Q: What surface does this minibinder cover on its target, an Ecp2 effector protein domain-containing protein from Aspergillus?

Target: MVSIKSALVTLALSTTALAGVRCGSSELEAPKDQLQQCIDELHARDQELCTVPAGQLNMGFVHIGTAMITGVHNDGNTEEDTSSWCGHVADAAQEILDQCGGDKDTVSGSNEAYGNGNLSVNLIYRDEDGPDT

Starting binder: SKKEALKELKKAVKKQEKKMSPRLAKALKKVLKGEVSDDEMKQIFNSLEDYYRRKYPEPESKRIIKIIMKLYKELQ

Backbone model:
């Protein structure tokens, strides 16, 4: 009984969204290997600012193949630029990939950039080279 | 209003669904049915904005992005 309850608690924790990390829509999942390459590029840009401009909802920071990492303004605050170091964006993105990927080859999700709750980091499919291009 | 935003989104999807990717079209149809969480809606509109920013040159892309942003805020 205790062992069964412990196993159920472990499963519940593994399915419970952590604060900040949210696993995304299955329709917009991108290949994990391409997302990892995106993360590695953002780490190489560690000291660069990743900025979501005022006047728009999002900014694509990096894309490889059909994967991209974007920044998105938190709700209702598109009046000013919001920025994080690209290294911090990469760290937040790595958490999504690690927590939402599981055994699948694809993943999507969101997290907050470290030190900036106004910037949502998103791993998402980028429709570029599919059958309709 | 939310009802008006959904009507406008439905019109846009109907006009554009054969031009946009099947994945994005399917995701937008889930929004129209109310079958998405707030986090999923954010991701879907993120993808929608990115698609139209790439498809249309400025200044048309900026006009479309403003419409997308308005629809997203009204669906909140």
């Amino acid at each position: 009984m205790v062992s069964i309850k412990s196993a159920l608690v472990t499963l519940a924790l593994s399915t419970t969204a952590l604060a900040g990390v949210r696993c995304g829509s299955s329709e917009l999942e991108a290949p994990k290997d391409q997302l990892q390459q995106c993360i590695d590029e953002l780490h190489a840009r560690d000291q660069e600012l990743c900025t979501v401009p005022a006047g728009q909802l999002n900014m694509g920071f990096v894309h490889i193949g059909t994967a991209m990492i974007t920044g998105v303004h938190n709700d209702g605050n598109t009046e000013e630029d919001t920025s994080s170091w690209c290294g911090h964006v990469a760290d937040a993105a790595q958490e999504i990939l690690d927590q939402c990927g599981g055994d699948k080859d694809t993943v999507s999700g969101s997290n907050e950039a470290y030190g900036n709750g106004n910037l949502s980091v998103n791993l998402i499919y980028r429709d570029e080279d599919g059958p309709d291009t | 209003s939310k009802k008006e935003a959904l009507k406008e989104l439905k019109k846009a999807v109907k006009k554009q669904e054969k031009k946009m990717s099947p994945r994005l079209a399917k995701a937008l149809k889930k929004v129209l049915k109310g079958e998405v969480s707030d986090d999923e809606m954010k991701q879907i509109f993120n993808s929608l904005e990115d698609y139209y920013r790439r498809k249309y040159p400025e200044p048309e892309s900026k006009r479309i992005i403003k419409i997308i942003m308005k629809l997203y805020k009204e669906l909140q």

A: It covers several strands and their neighbouring loops, a mix of hydrophobic, polar and charged residues. Binder helix 3 crosses the strands around target Asn58 and Ile124, helix 2 meets the loop holding target Glu27, and helix 4 lies by target Leu57. Every structure and outcome here is computed; none comes from measurement. Each mutant is compared with the reference, the best design so far.

Q: What's tyrosine in place of binder Leu24 likely to do to binding?

A: Likely enhance it. Leu24, on helix 2, has no lasting contact with the target. Tyrosine reaches target Leu28, Tyr125 and Asp127 and hydrogen-bonds to the Asp127 backbone, so its ring seems to cover unused surface. This mutant becomes the reference.

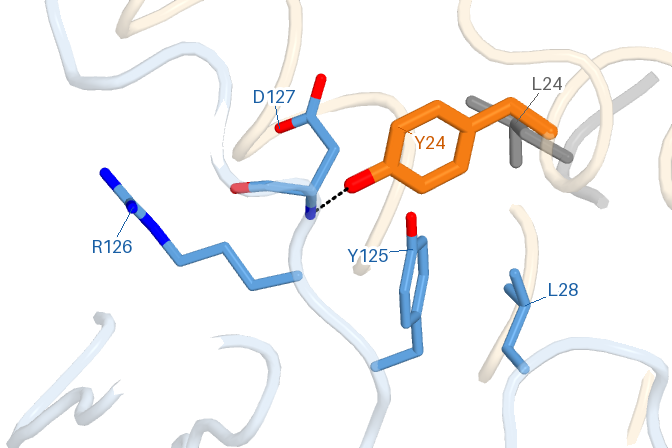
Tyrosine (orange) in place of binder Leu24 (gray), with target Leu28, Tyr125 and Asp127 (blue). Here and below, any dashes link polar atoms that lie close in one sampled model; the text counts only contacts that most of the models share.

Q: Would aspartate in place of binder Asn46 make a stronger or a weaker candidate?

A: Neither; it is predicted to be about equivalent. On helix 3, both residues touch target Asn58 and Val72 and bond to Asn58 through their own backbone. Aspartate adds hydrogen bonds to target Asn58, Thr70 and Asn122, while binder Glu49 loses one to Asn58. The extra bonds bring no evident benefit, and Asn46 stays.

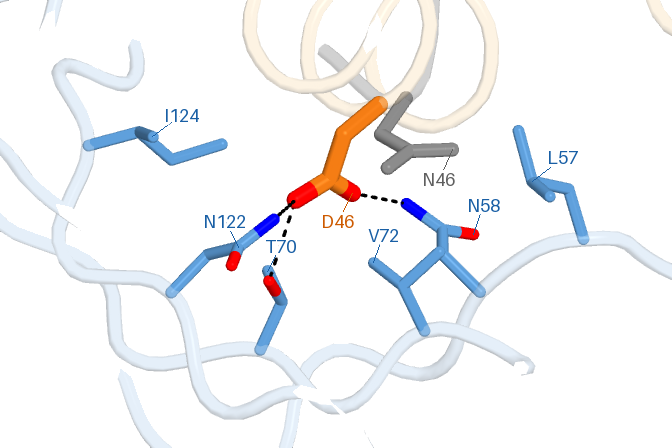
Aspartate in place of binder Asn46, with target Asn58, Thr70, Val72 and Asn122.

Q: Predict how lysine in place of binder Ser47 affects complex formation.

A: It is predicted to be strongly disfavoured. This helix 3 serine just grazes target Leu28, Ile124 and Tyr125, and the mutant cannot be placed reliably on the target. A long, charged side chain probably doesn't fit that hydrophobic space.

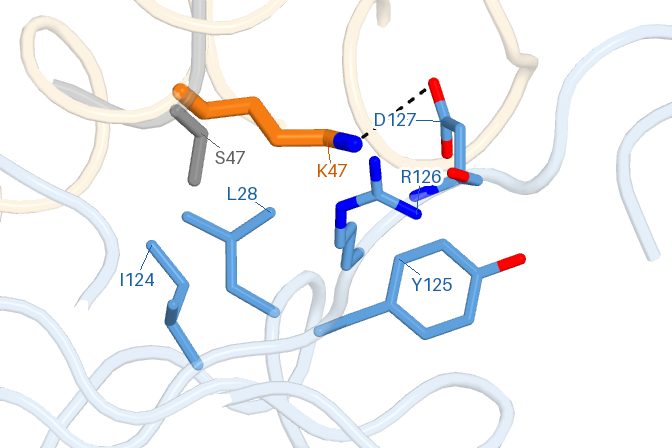
Lysine in place of binder Ser47, with target Leu28, Ile124 and Tyr125.

Q: Say whether phenylalanine in place of binder Gln43 hurts or helps binding.

A: It hurts badly, by the prediction. Gln43, on helix 3, rests against target Ile124, whereas phenylalanine yields no trustworthy bound arrangement. The rigid ring may be too bulky here.

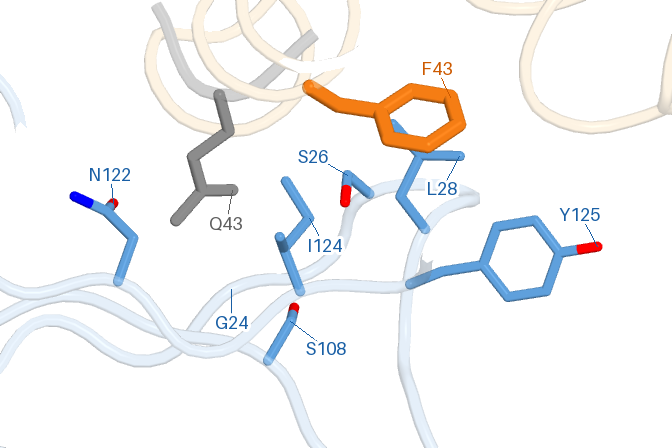
Phenylalanine in place of binder Gln43, overlaid on the reference pose, with target Leu28, Ser108 and Ile124.

Q: What's glutamate in place of that same Gln43 likely to do to binding?

A: Likely diminish it. Glutamate keeps the contact with target Ile124, adds Gly24, Ser25 and Leu28, and hydrogen-bonds to Ser108 and the Ser25 backbone. However, binder Arg23, Ala27 and Tyr51 lose contacts. Partly burying a charge may cost more than the new bonds repay.

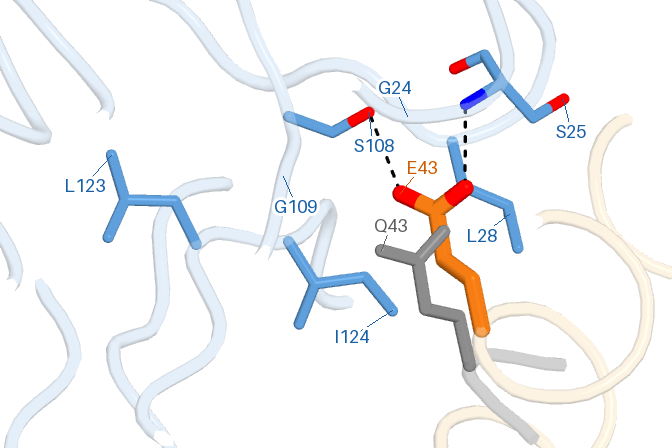
Glutamate in place of binder Gln43, with target Ser25, Leu28, Ser108 and Ile124.

Q: Would arginine in place of binder Tyr51 give a stronger or a weaker candidate?

A: Neither; predicted binding is about the same. Both side chains reach from helix 3 to target Asp127. Arginine adds a salt bridge there, perhaps offset by binder Arg23 losing its bond to the backbone of target Glu27. Tyr51 stays.

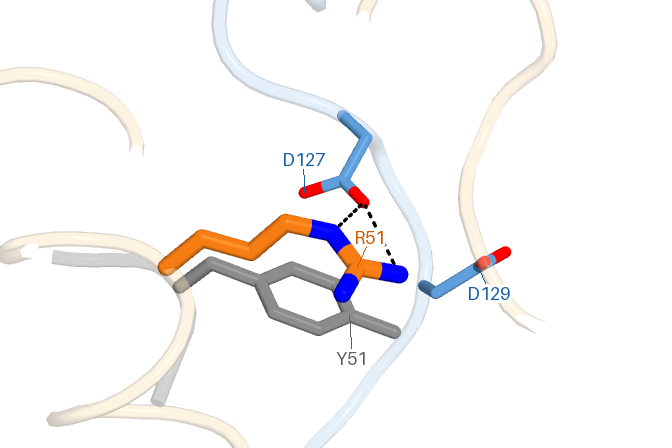
Arginine in place of binder Tyr51, with target Asp127 and Asp129.

Q: Predict the effect of isoleucine in place of binder Arg54 on complex formation.

A: Complex formation is predicted to be heavily disfavoured. Arg54, on helix 3, forms a salt bridge with target Asp127 and touches Pro131 and the like-charged Arg126. The isoleucine mutant has no dependable binding position, which leaves the cause unclear.

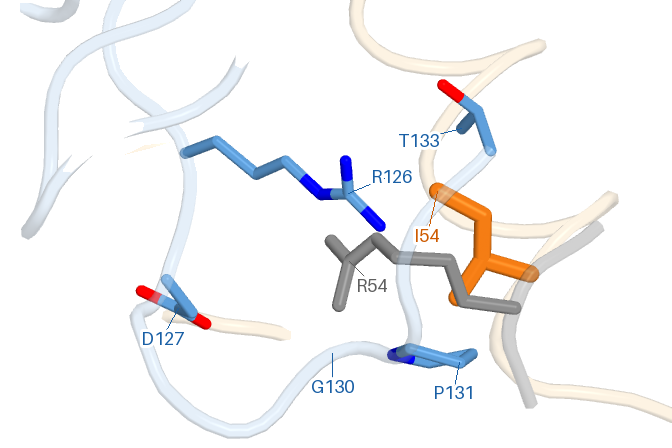
Isoleucine in place of binder Arg54, with target Arg126, Asp127 and Pro131.

Q: Does proline in place of binder Arg54 hurt or help?

A: Neither, in the prediction, so Arg54 stays. Proline touches only target Pro131. Helix 4 gains contacts with target Val72 and Gly76, while binder Glu49 loses its bonds to the target backbone. The arginine's salt bridge thus looks dispensable, and its loss alone cannot explain the isoleucine result.

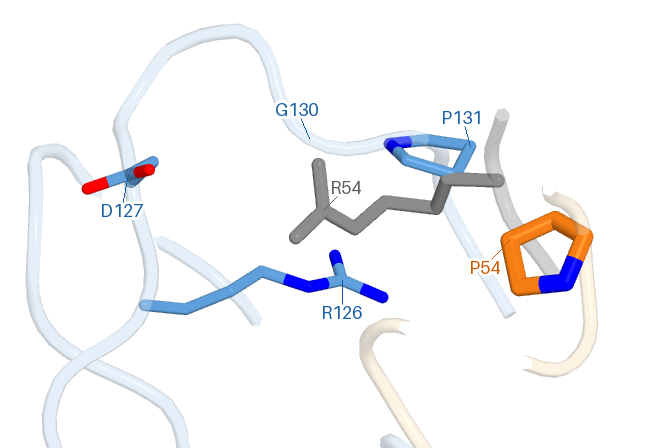
Proline in place of binder Arg54, with target Arg126, Asp127 and Pro131.

Q: What's glycine in place of binder Asp50 likely to do to binding?

A: Likely enhance it greatly. Asp50, on helix 3, lies against target Met68 and forms a salt bridge with target Arg126; glycine merely brushes target Asn58. Elsewhere, binder Lys30 gains a hydrogen bond to target Ser26, and binder Glu40 and Gln43 reach target Gly24, though binder Tyr24 loses some contacts. Removing a charged side chain may let the helix settle better against the target. This mutant, still carrying Tyr24, becomes the reference.

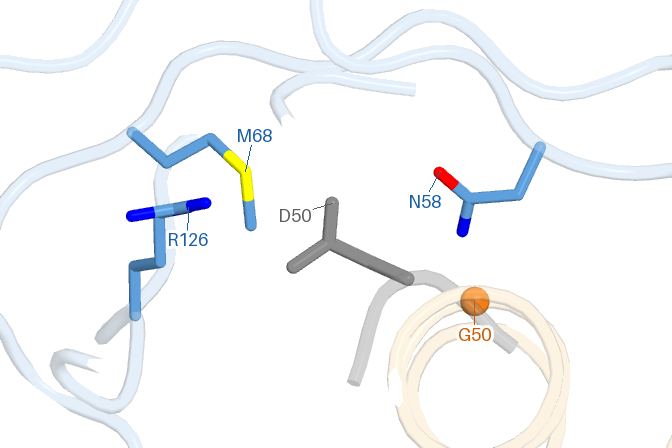
Glycine in place of binder Asp50, with target Asn58, Met68 and Arg126.

Q: On this reference, would phenylalanine in place of binder Gln43 be stronger or weaker?

A: Far weaker, the prediction suggests. Gln43 now touches target Gly24 and Ile124 and hydrogen-bonds to the Ser25 backbone. Phenylalanine cannot supply that bond, and again no convincing complex emerges.

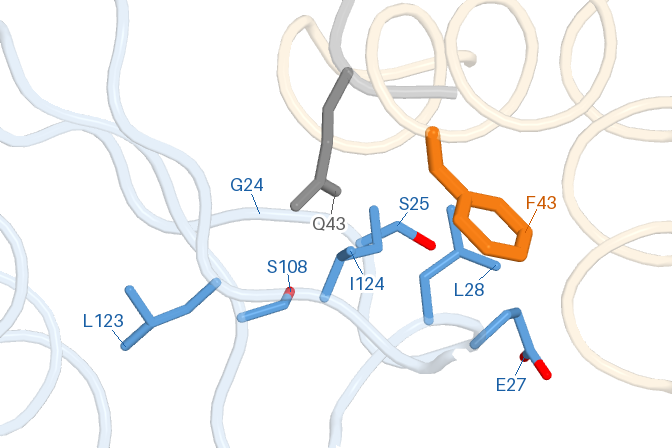
Phenylalanine in place of binder Gln43, overlaid on the reference pose, with target Gly24, Ser25 and Ile124.

Q: Predict what tyrosine in place of binder Arg23 does to complex formation.

A: It is predicted to be disfavoured. From helix 2, both residues lean on target Tyr125, but only arginine hydrogen-bonds to the backbone of target Glu29. New contacts by binder Ala27 and Gln43 don't compensate. Arginine's reach and positive charge probably suit this acidic loop better.

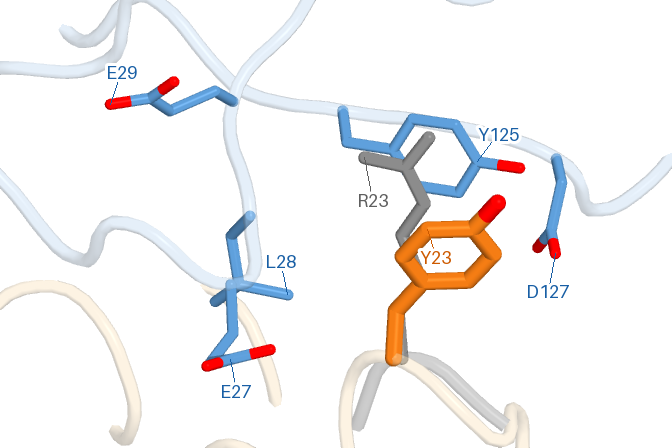
Tyrosine in place of binder Arg23, with target Glu27, Glu29 and Tyr125.

Q: Say whether glutamine in place of binder Arg53 hurts or helps.

A: It is expected to hurt binding. Arg53, on helix 3, lies along target Gln56 and Asn58 and hydrogen-bonds to the backbones of Asn58 and Thr133. Glutamine only skims Gln56 and Asn58, apparently too short to make those bonds.

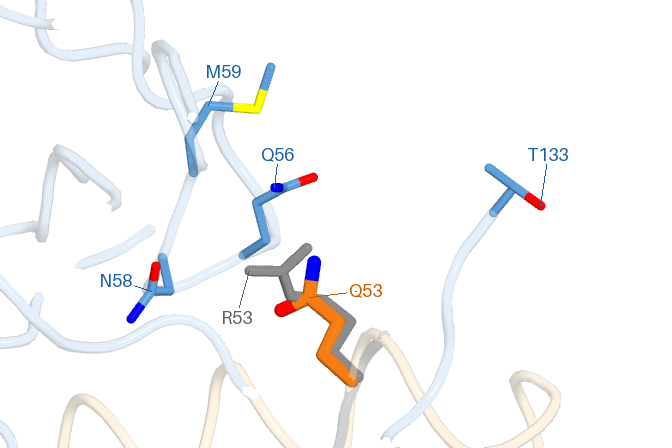
Glutamine in place of binder Arg53, with target Gln56, Asn58 and Thr133.

Q: What's lysine in place of binder Met69 likely to do to binding?

A: Likely enhance it. Both residues, on helix 4, make only glancing contact with target Leu57, so local contacts don't explain the gain. Elsewhere, binder Arg23 and Gln43 gain bonds to the backbones of target Glu27 and Leu123, respectively, while binder Glu49 loses its bonds to the target backbone. Lys69 joins Tyr24 and Gly50 in the new reference.

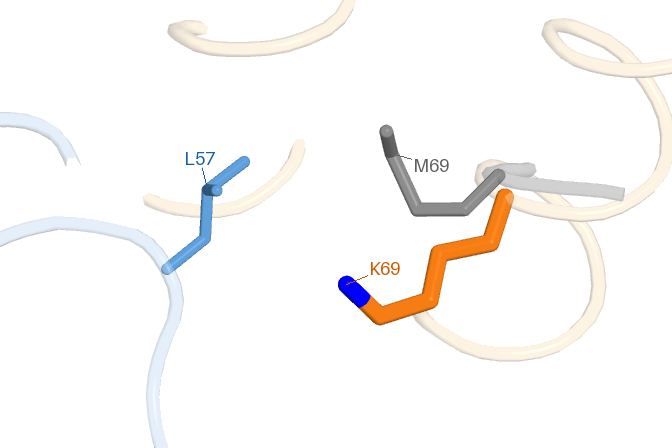
Lysine in place of binder Met69, with target Leu57.

Q: With Lys69 present, would phenylalanine in place of binder Gln43 make a stronger or a weaker candidate?

A: Much weaker, as modelled. Glutamine here bonds to the backbones of target Ser25 and Leu123, linking a loop and a strand, and still touches Ile124. The mutant again finds no reliable fit, suggesting the ring suits this site poorly in every background tried.

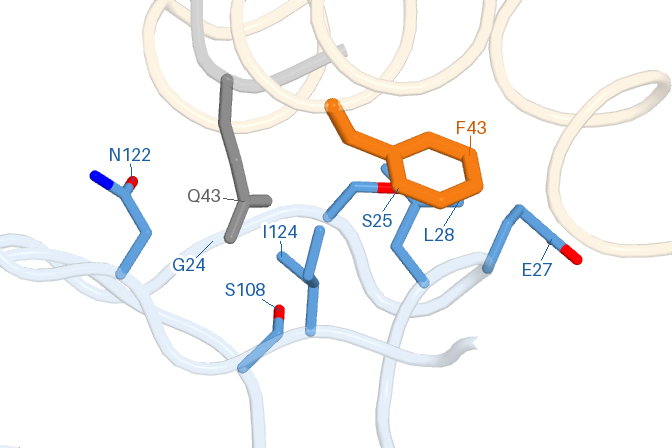
Phenylalanine in place of binder Gln43, overlaid on the reference pose, with target Ser25, Asn122 and Ile124.

Q: Predict the outcome of tyrosine in place of binder Arg53.

A: Complex formation is predicted to be sharply disfavoured. Tyrosine keeps contact with target Gln56 but gives up the hydrogen bonds to Asn58 and Thr133. Binder Ala27, Lys30 and Glu40 also lose contacts with the loop around target Ser26. Like glutamine, tyrosine seems unable to replace arginine's long, flexible reach to hydrogen-bond acceptors.

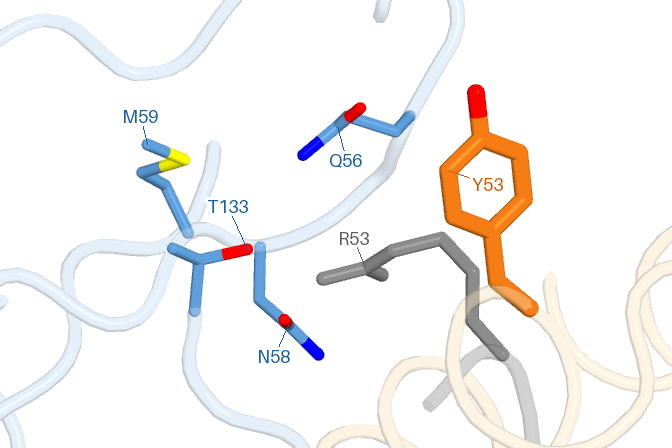
Tyrosine in place of binder Arg53, with target Gln56, Asn58 and Thr133.

Q: Does tyrosine in place of binder Glu49 hurt or help?

A: It hurts predicted binding. Glu49, on helix 3, touches target Leu57. Tyrosine keeps that contact, bonds to the Leu57 backbone and reaches target Asn58. But binder Asn46 loses touch with Leu57, and binder Arg53 loses a bond to Asn58, so the ring may be crowding its neighbours.

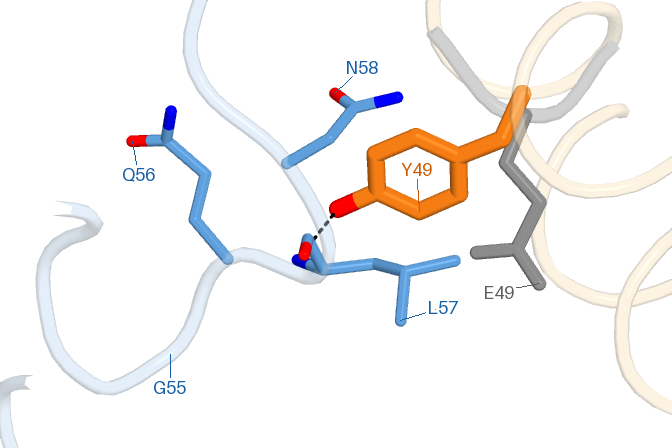
Tyrosine in place of binder Glu49, with target Leu57 and Asn58.

Q: What's tyrosine in place of binder Glu40 likely to do to binding?

A: Likely diminish it greatly. Glu40, on helix 3, sits against target Gly24 and Ser25. Tyrosine trades Gly24 for contact and a hydrogen bond with target Glu27. Meanwhile, binder Gln43 lets go of target Leu123 and Ile124, and binder Lys30 of target Ser26. The ring may disturb how the binder seats on this loop.

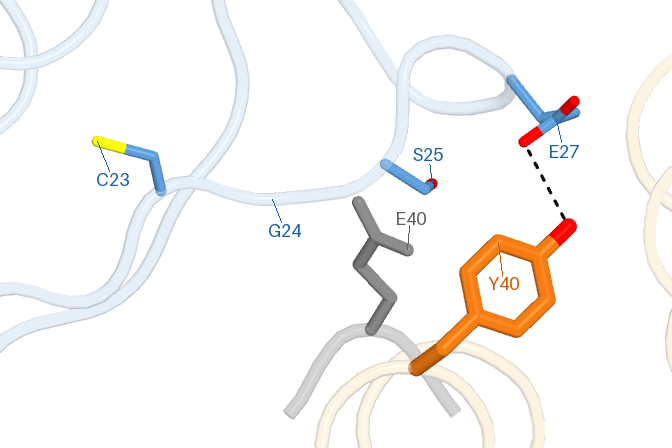
Tyrosine in place of binder Glu40, with target Gly24, Ser25 and Glu27.

Q: Would alanine in place of binder Asn46 be a stronger or a weaker candidate?

A: Weaker, by the prediction. Alanine still touches target Val72 but loses Leu57 and the hydrogen bond to Asn58. Binder Arg53 also loses a bond to Asn58, though binder Glu49 gains contacts nearby. Since aspartate is tolerated on an earlier reference, a polar side chain of asparagine's size seems to matter.

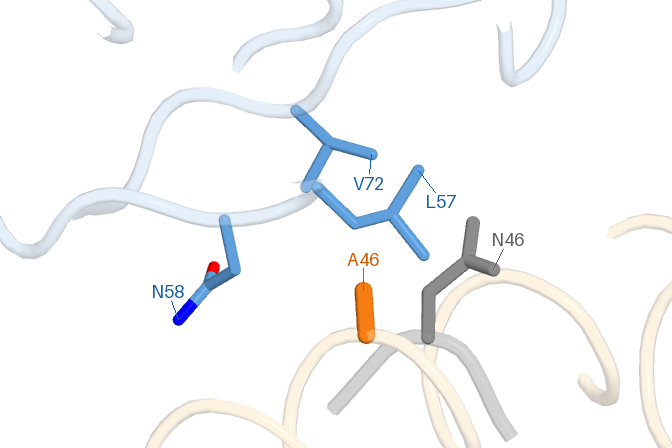
Alanine in place of binder Asn46, with target Leu57, Asn58 and Val72.

Q: Which design comes out best overall?

A: The one with tyrosine in place of Leu24, glycine in place of Asp50 and lysine in place of Met69. Its predicted binding is far better than the starting binder's, and its interface is modelled with confidence.

Final binder: SKKEALKELKKAVKKQEKKMSPRYAKALKKVLKGEVSDDEMKQIFNSLEGYYRRKYPEPESKRIIKIIKKLYKELQ

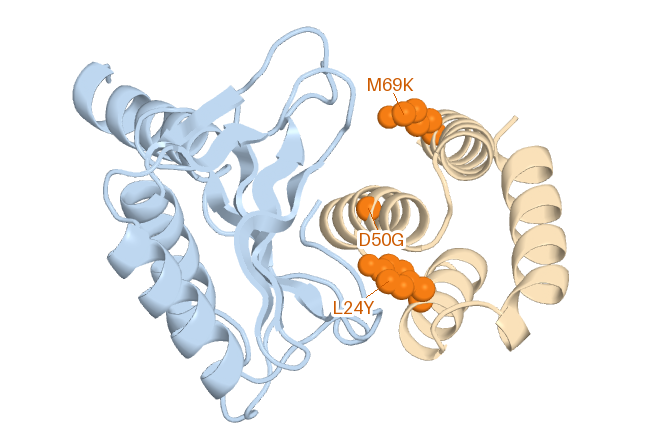
The whole final complex, with the target pale blue, the binder pale orange and the side chains that differ from the start as orange spheres.

Q: What does this target want from a binder?

A: The predictions favour an interface carried mainly by helix 3: a neutral glutamine at binder position 43 bonding to the target backbone, a compact polar residue at 46, and arginine at 53 reaching target Asn58 and Thr133. They favour small residues between these, serine at 47 and glycine at 50, even at the cost of a salt bridge. On helix 2, they prefer arginine at 23 beside the target's acidic loop and tyrosine at 24 against target Leu28. On helix 4, they prefer lysine at 69, for unclear reasons.

They disfavour the aromatic replacements tried at binder positions 23, 40, 43, 49 and 53, along with glutamate at 43, alanine at 46, lysine at 47 and glutamine at 53. Position 54 tolerates proline but not isoleucine. A side chain's extra contacts are a poor guide by themselves, especially when its neighbours lose theirs.